Client: What surface does this minibinder cover on its target, an ArsR family DNA-binding transcriptional regulator from Planctomycetia?

The target sequence: MPPTSSKASAAPKAPKASSKASPPPRPSAEIRRVADLLKQVSDPTRLQVLMLLSENERNVSELCTELGTQSQPAVSHHLSLLRHGRLIEPRRSGKHNFYGLTEAGRELAAVVHTVIG

The 63-residue starting binder: SDPAVRRVLRESAPYLVRIMRQQQRLQSLIAAGSSRRAVRRARNAVRRTKRAYDRYLDRAAAA

Modelled complex:
């Protein structure tokens, strides 16, 4: 048998061919990282923040206005948790930090949007 | 990239959508001036779904 390169493309070439030959990855550090990020949005307010930021970048004041029921310190706390989880990142514009989604945040928002339709 | 990661993301979406719909229902009940009991039940539904999702994520991260 020739040594099979692990480009599982094509048609045959694939180790599609080799589900039996590939060790299944344990939940890797990557899955643990993704699961930790997903926990950041299990809070309904943080999920709302993430979805708002998927539409447009916003600063803290704008988020407070749109959430309606949260104080500015509470919103800042949610942003801190999302930032620590690497789902959002700040961008300085003038005297304000605007927040937008990271690549991971965009991936999560896209998945949610797909289900909501 | 990792198929297992993609499965976790895909499996998470129903939880997240349910949380969003339950939150929308809760807000609708509050805006309608619904009874404290109805509001509390809706709030508890959000909490239960969040806890189920956290348990799913803990299992996905540990497996």
């Amino acid at each position: 048998m020739p040594p099979t390169s692990s480009k599982a493309s094509a048609a045959p070439k694939a180790p599609k061919a080799s589900s039996k030959a590939s060790p299944p990855p344990r939940p890797s550090a990557e899955i643990r990282r993704v699961a930790d990020l997903l926990k950041q949005v299990s809070d309904p307010t943080r999920l709302q923040v993430l979805m708002l930021l998927s539409e447009n970048e916003r600063n803290v004041s704008e988020l407070c206005t749109e959430l309606g029921t949260q104080s500015q310190p509470a919103v800042s706390h949610h942003l801190s948790l999302l930032r620590h989880g690497r789902l959002i990142e700040p961008r300085r514009s003038g005297k304000h930090n605007f927040y937008g989604l990271t690549e991971a945040g965009r991936e999560l928002a896209a998945v949610v949007h797909t289900v909501i339709g | 990239s990792d198929p297992a990661v993609r499965r976790v993301l895909r499996e998470s979406a129903p939880y997240l959508v349910r949380i969003m719909r339950q939150q929308q229902r809760l807000q609708s009940l509050i805006a309608a001036g619904s009874s404290r009991r109805a509001v509390r039940r809706a709030r508890n539904a959000v909490r239960r779904t969040k806890r189920a999702y956290d348990r799913y994520l803990d299992r996905a991260a540990a497996a």

Consultant: It covers a largely hydrophobic, helical surface formed by two stretches of the target, Glu30 to Leu47 and Leu108 to Ile116. The binder's first helix reaches across both, while its second lies along target residues Arg32, Ala35, Leu38, Lys39 and Ser42. All structures and outcomes here are computed predictions, with no binding measurements behind them. Each step is compared with the reference, meaning the best design so far.

Client: Does binding survive the replacement L57D intact?

Consultant: No, it is predicted to weaken. Leu57, on the binder's second helix, rests against the target's Ala35, Leu38 and Lys39. With aspartate, the binder cannot be placed reliably. A likely reason is the cost of burying a charge where leucine supplies nonpolar surface.

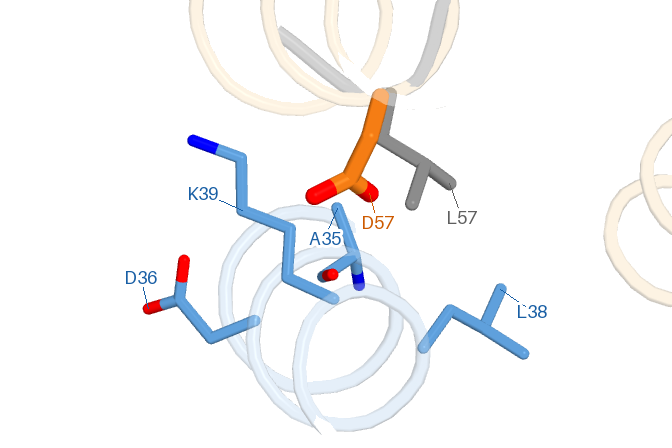
L57D overlaid on the reference pose, with the old side chain gray, the new one orange, and target residues Ala35, Leu38 and Lys39 blue. Throughout, dashed lines are the polar contacts of just the one model drawn; a bond that most other predictions lack is treated as absent in the text.

Client: Is binding impaired by K50Q?

Consultant: Not at all; predicted binding is enhanced, and K50Q enters the reference. At this second-helix position, lysine and glutamine both only graze the target's Ser42, Asp43 and Pro44, so the contacts do not explain the gain.

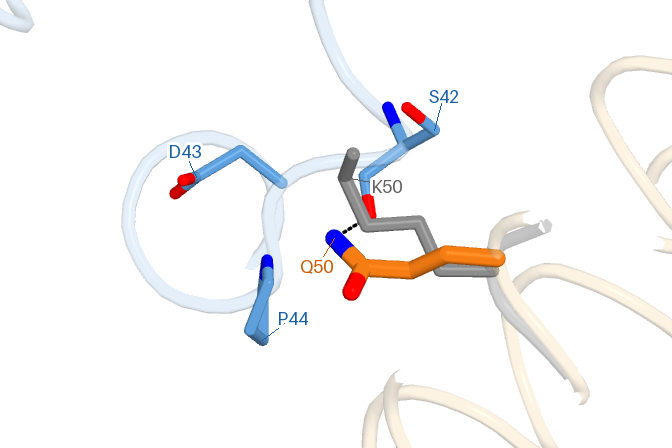
K50Q beside target residues Ser42, Asp43 and Pro44.

Client: Does L9M make this a weaker binder?

Consultant: No, modelled binding is about unchanged. Leu9 on the binder's first helix touches target Leu38, whereas methionine meets target Glu107 and Leu108. Binder Pro14 also picks up target Val115. One set of contacts seems to substitute for another, and the reference keeps leucine.

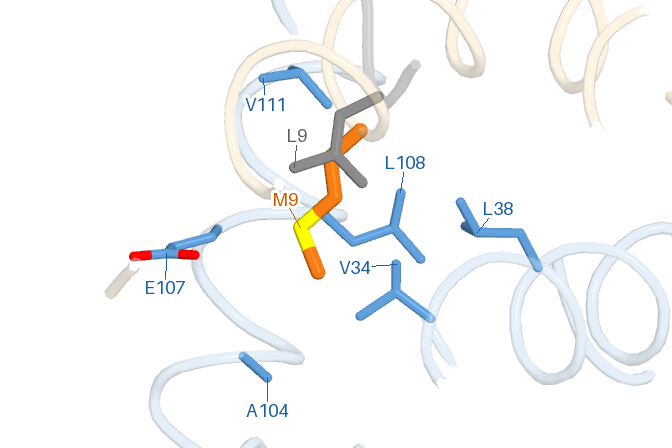
L9M among target residues Leu38, Glu107 and Leu108.

Client: Does V17W confer improved recognition of the target?

Consultant: No; predicted recognition is essentially unaffected, so valine stays. Both side chains reach from the first helix to the target's Val115 and Ile116. Elsewhere, binder Ile19 gains target Leu47, and target Gln48 gains a contact with binder Gln23 and a hydrogen bond from binder Gln27. Extra contacts need not make a better design.

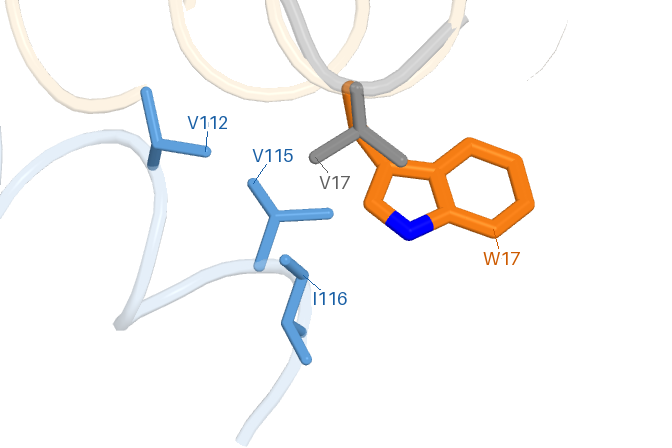
V17W beside target residues Val112, Val115 and Ile116.

Client: True or false: Y53R would cost the binder some of its binding.

Consultant: True, some binding is expected to be lost. Tyr53 on the binder's second helix leans on target Ser42. Arginine keeps that contact and adds a hydrogen bond to it, while binder Ser1 and Leu9 gain target Glu107 and Leu108, respectively. A positive charge near the target's Leu38 and Lys39 may cost more than these additions return.

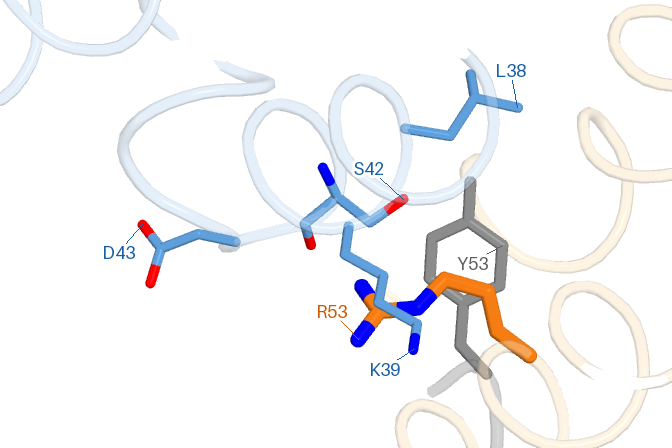
Y53R beside target residues Leu38, Lys39 and Ser42.

Client: True or false: with D58E, the binder no longer binds as well as the reference.

Consultant: False; it is predicted to bind about as well. Either acid forms a salt bridge from the second helix to target Lys39, which suggests that this pairing tolerates a longer side chain. Aspartate stays.

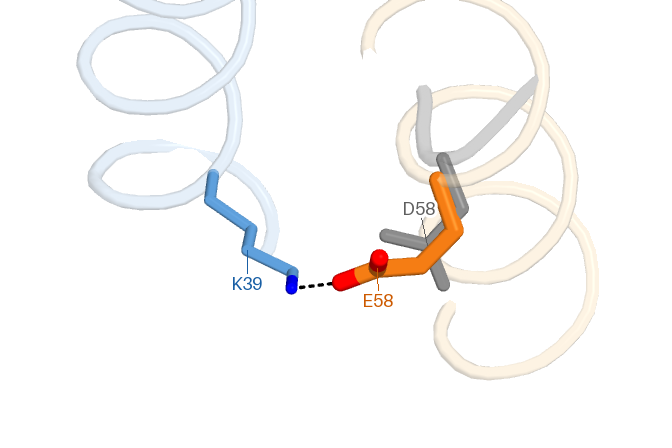
D58E beside target residue Lys39.

Client: Does binding survive Q50N intact?

Consultant: No, it weakens in the prediction. Binder Gln50 only skims the target from Ser42 to Pro44, whereas the shorter asparagine hydrogen-bonds to target Ser42, and binder Asp54 gains a salt bridge to target Lys39. These contacts leave the loss unexplained. Since both amides are neutral, charge alone cannot account for the preference here.

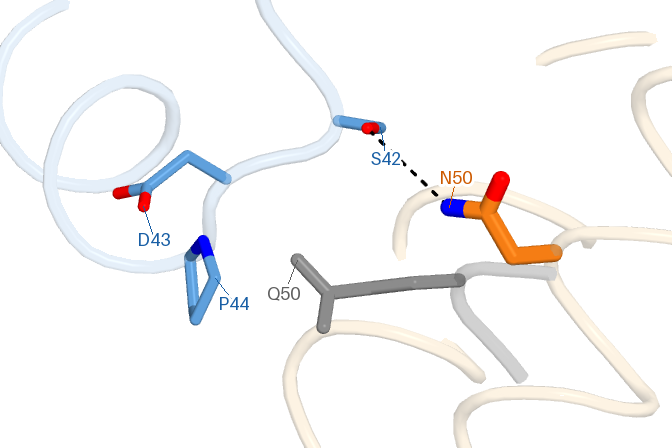
Q50N beside target residues Ser42, Asp43 and Pro44.

Client: Is binding impaired by M20A?

Consultant: No, computed binding is preserved. Met20 on the binder's first helix lies against the target's Leu47 and Ile116. Alanine scarcely reaches that leucine, while binder Gln27 gains a hydrogen bond to target Gln48. The long side chain appears dispensable, though the reference retains it.

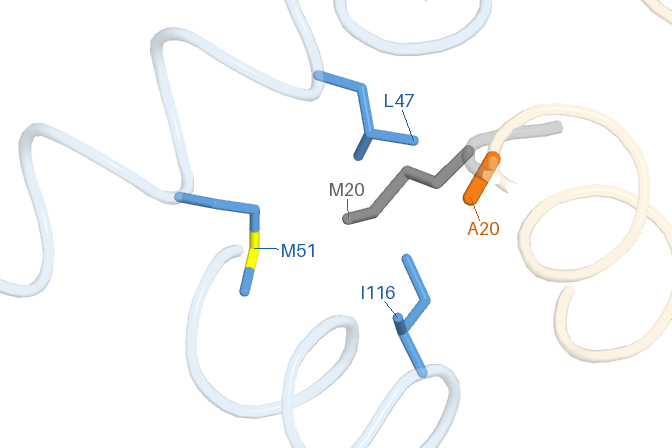
M20A beside target residues Leu47, Met51 and Ile116.

Client: Does L57Q make this a weaker binder?

Consultant: Yes, far weaker by prediction. Leucine's fit against the target's Ala35, Leu38 and Lys39 gives way to an uncertain placement of the binder. Glutamine is uncharged, so the trouble with aspartate probably extends beyond charge to the loss of hydrophobic packing.

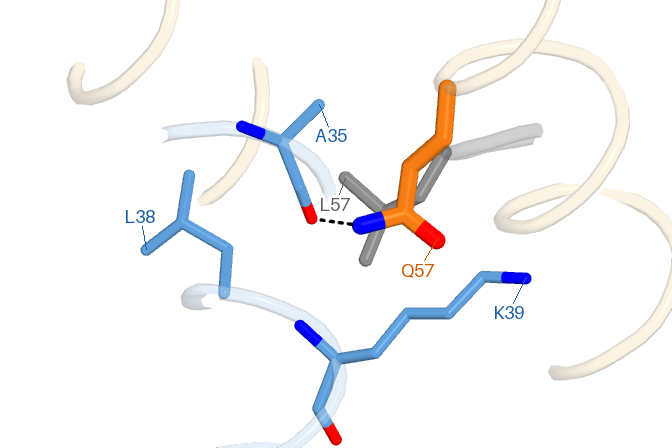
L57Q beside target residues Ala35, Leu38 and Lys39.

Client: Does L57F confer improved recognition?

Consultant: No, predicted recognition worsens greatly. Phenylalanine is hydrophobic, yet it yields no dependable arrangement of the complex. The space leucine occupies among the target's Ala35, Leu38 and Lys39 may be too tight for a rigid ring, so shape seems to matter along with polarity.

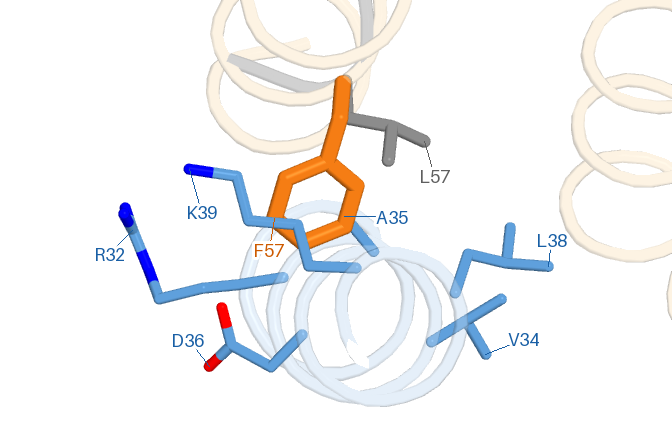
L57F overlaid on the reference pose, near target residues Ala35, Leu38 and Lys39.

Client: True or false: D54G would cost the binder some of its binding.

Consultant: False; it makes a large predicted gain, and D54G joins K50Q in the reference. Asp54 on the binder's second helix only brushes the target's Lys39 and Ser42, and glycine brushes just the lysine. Binder Ile19 gains target Leu47, and binder Gln27 hydrogen-bonds to target Gln48, but both contacts also appear with V17W, without benefit. Glycine usually destabilizes helices; here, removing a poorly accommodated acid may let the binder settle better.

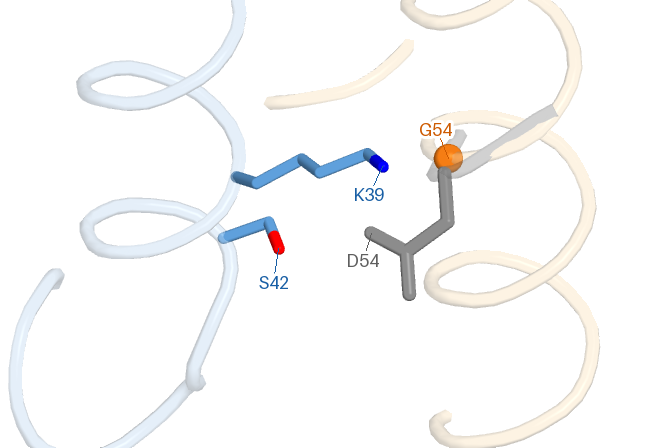
D54G beside target residues Lys39 and Ser42.

Client: True or false: with Q23D, the binder no longer binds as well as the reference.

Consultant: True, it is modelled to bind less well. Both side chains reach from the first helix to target Pro44, but the variant loses the hydrogen bond between binder Gln27 and target Gln48. A charged carboxylate may also be a poorer neighbor for proline's nonpolar ring.

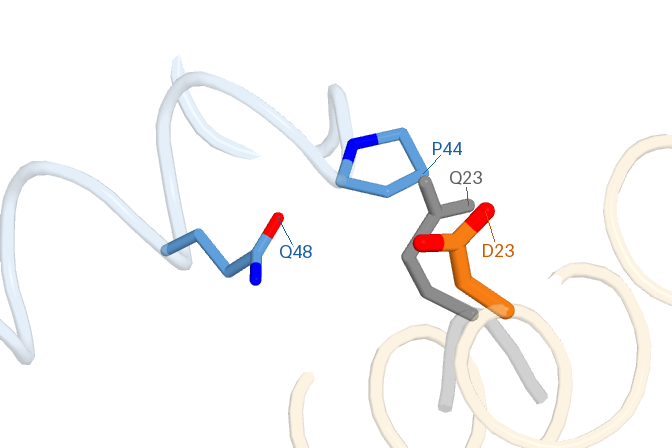
Q23D beside target residues Pro44 and Gln48.

Client: Does binding survive A61H intact?

Consultant: No, it is expected to weaken. Ala61, near the end of the binder's second helix, touches target Arg32, and histidine reaches target Ala35 as well. Binder Val8 takes over from binder Ala4 against target Ile31, and binder Gln50 settles onto target Ser42. That reshuffling suggests the larger ring nudges the binder into a less favorable fit.

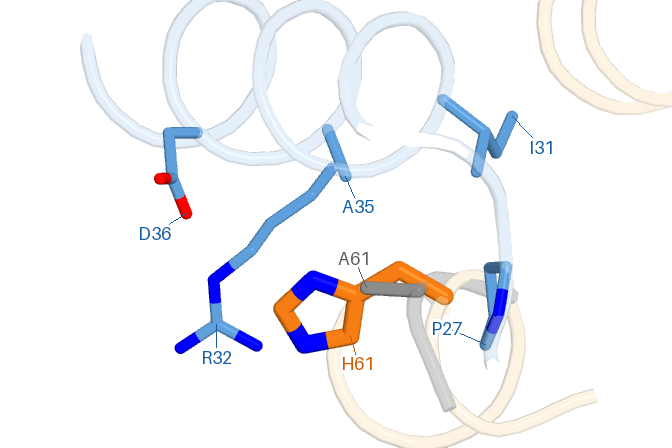
A61H beside target residues Ile31, Arg32 and Ala35.

Client: Is binding impaired by L57Y?

Consultant: Yes, predicted binding is severely impaired. Where leucine nestles against the target's Ala35, Leu38 and Lys39, tyrosine leaves the binder's position unresolved. As with phenylalanine, an aromatic ring is probably too bulky.

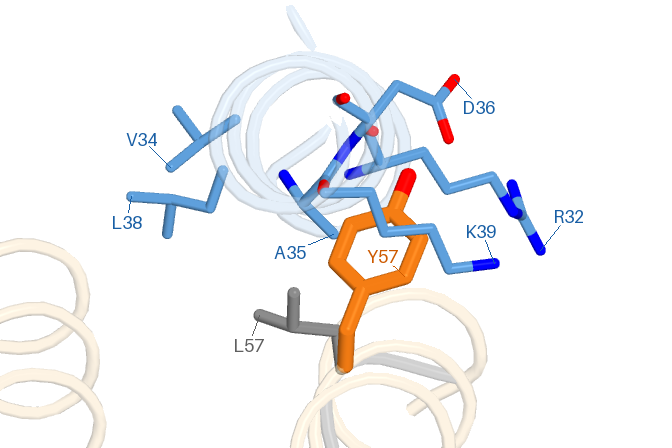
L57Y overlaid on the reference pose, near target residues Ala35, Leu38 and Lys39.

Client: Does I19L make this a weaker binder?

Consultant: Yes, weaker in the prediction. Ile19 on the binder's first helix contacts the target's Ser42, Pro44 and Leu47, and leucine loses the last of these. Binder Tyr53 also loses target Leu38, although binder Leu9 gains target Val111. The two side chains are isomers, so the position of the branch likely matters.

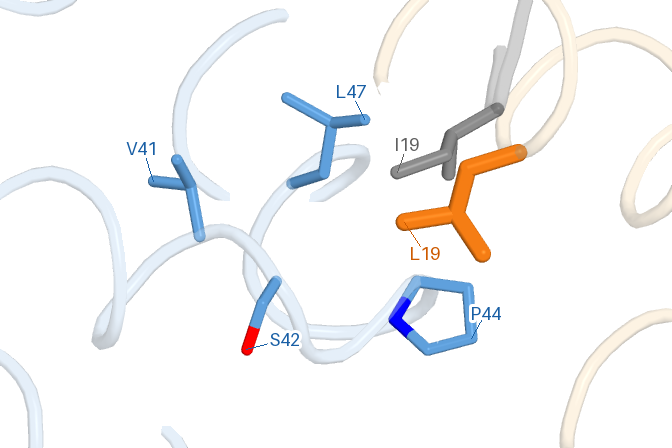
I19L beside target residues Ser42, Pro44 and Leu47.

Client: Does Y53L confer improved recognition?

Consultant: Yes, predicted recognition improves greatly, and the replacement is carried forward. Binder Tyr53 presses on the target's Leu38 and Ser42, which leucine hardly touches. Along the binder's first helix, Val8, Leu9 and Ser12 gain the target's Ile31, Glu107 and Leu38, respectively, while binder Gln27 loses its hydrogen bond to target Gln48. A compact nonpolar residue may allow a seating that the longer tyrosine and arginine hinder.

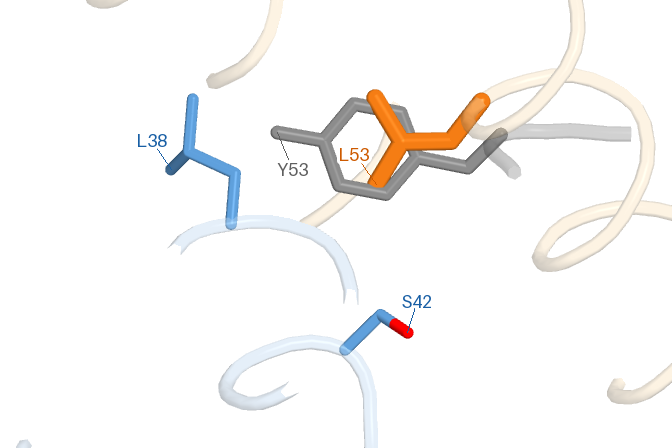
Y53L beside target residues Leu38 and Ser42.

Client: Which design comes out best overall?

Consultant: The one carrying K50Q, Y53L and D54G. It is predicted to bind far better than the start, with a confidently modelled interface.

Its sequence: SDPAVRRVLRESAPYLVRIMRQQQRLQSLIAAGSSRRAVRRARNAVRRTQRALGRYLDRAAAA

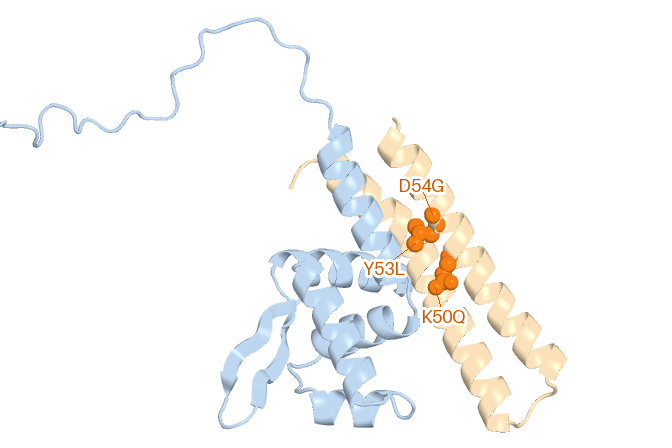
The whole final complex, with the target pale blue, the binder pale orange, and the replacements K50Q, Y53L and D54G as orange spheres.

Client: So what does this target want from a binder?

Consultant: The predictions favor a mostly nonpolar face on the first helix. Binder Ala4, Val5 and Val8 gather around target Ile31, and binder Leu9 and Ser12 meet target Leu38. Binder Ala13, Pro14, Leu16 and Val17 cover the target's Val111, Val112, Val115 and Ile116. Most of these roles are inferred from contacts alone. Binder positions 9, 17 and 20 each tolerate the replacement tried, but near target Pro44 the preferences tighten: isoleucine over leucine at binder position 19, and glutamine over aspartate at 23.

On the binder's second helix, the predictions most clearly favor leucine at 57, against the target's Ala35, Leu38 and Lys39. They also favor glutamine at 50, which in the best design hydrogen-bonds to the backbone of target Ser42, and modest bulk nearby: leucine at 53, glycine at 54 and alanine at 61. Either acid at 58 pairs with target Lys39. They argue against polar or aromatic residues at binder position 57, lysine or asparagine at 50, arginine at 53 and histidine at 61. An added hydrogen bond or salt bridge is no assurance of improvement on this surface, where the largest predicted gains come from smaller side chains that make little direct contact.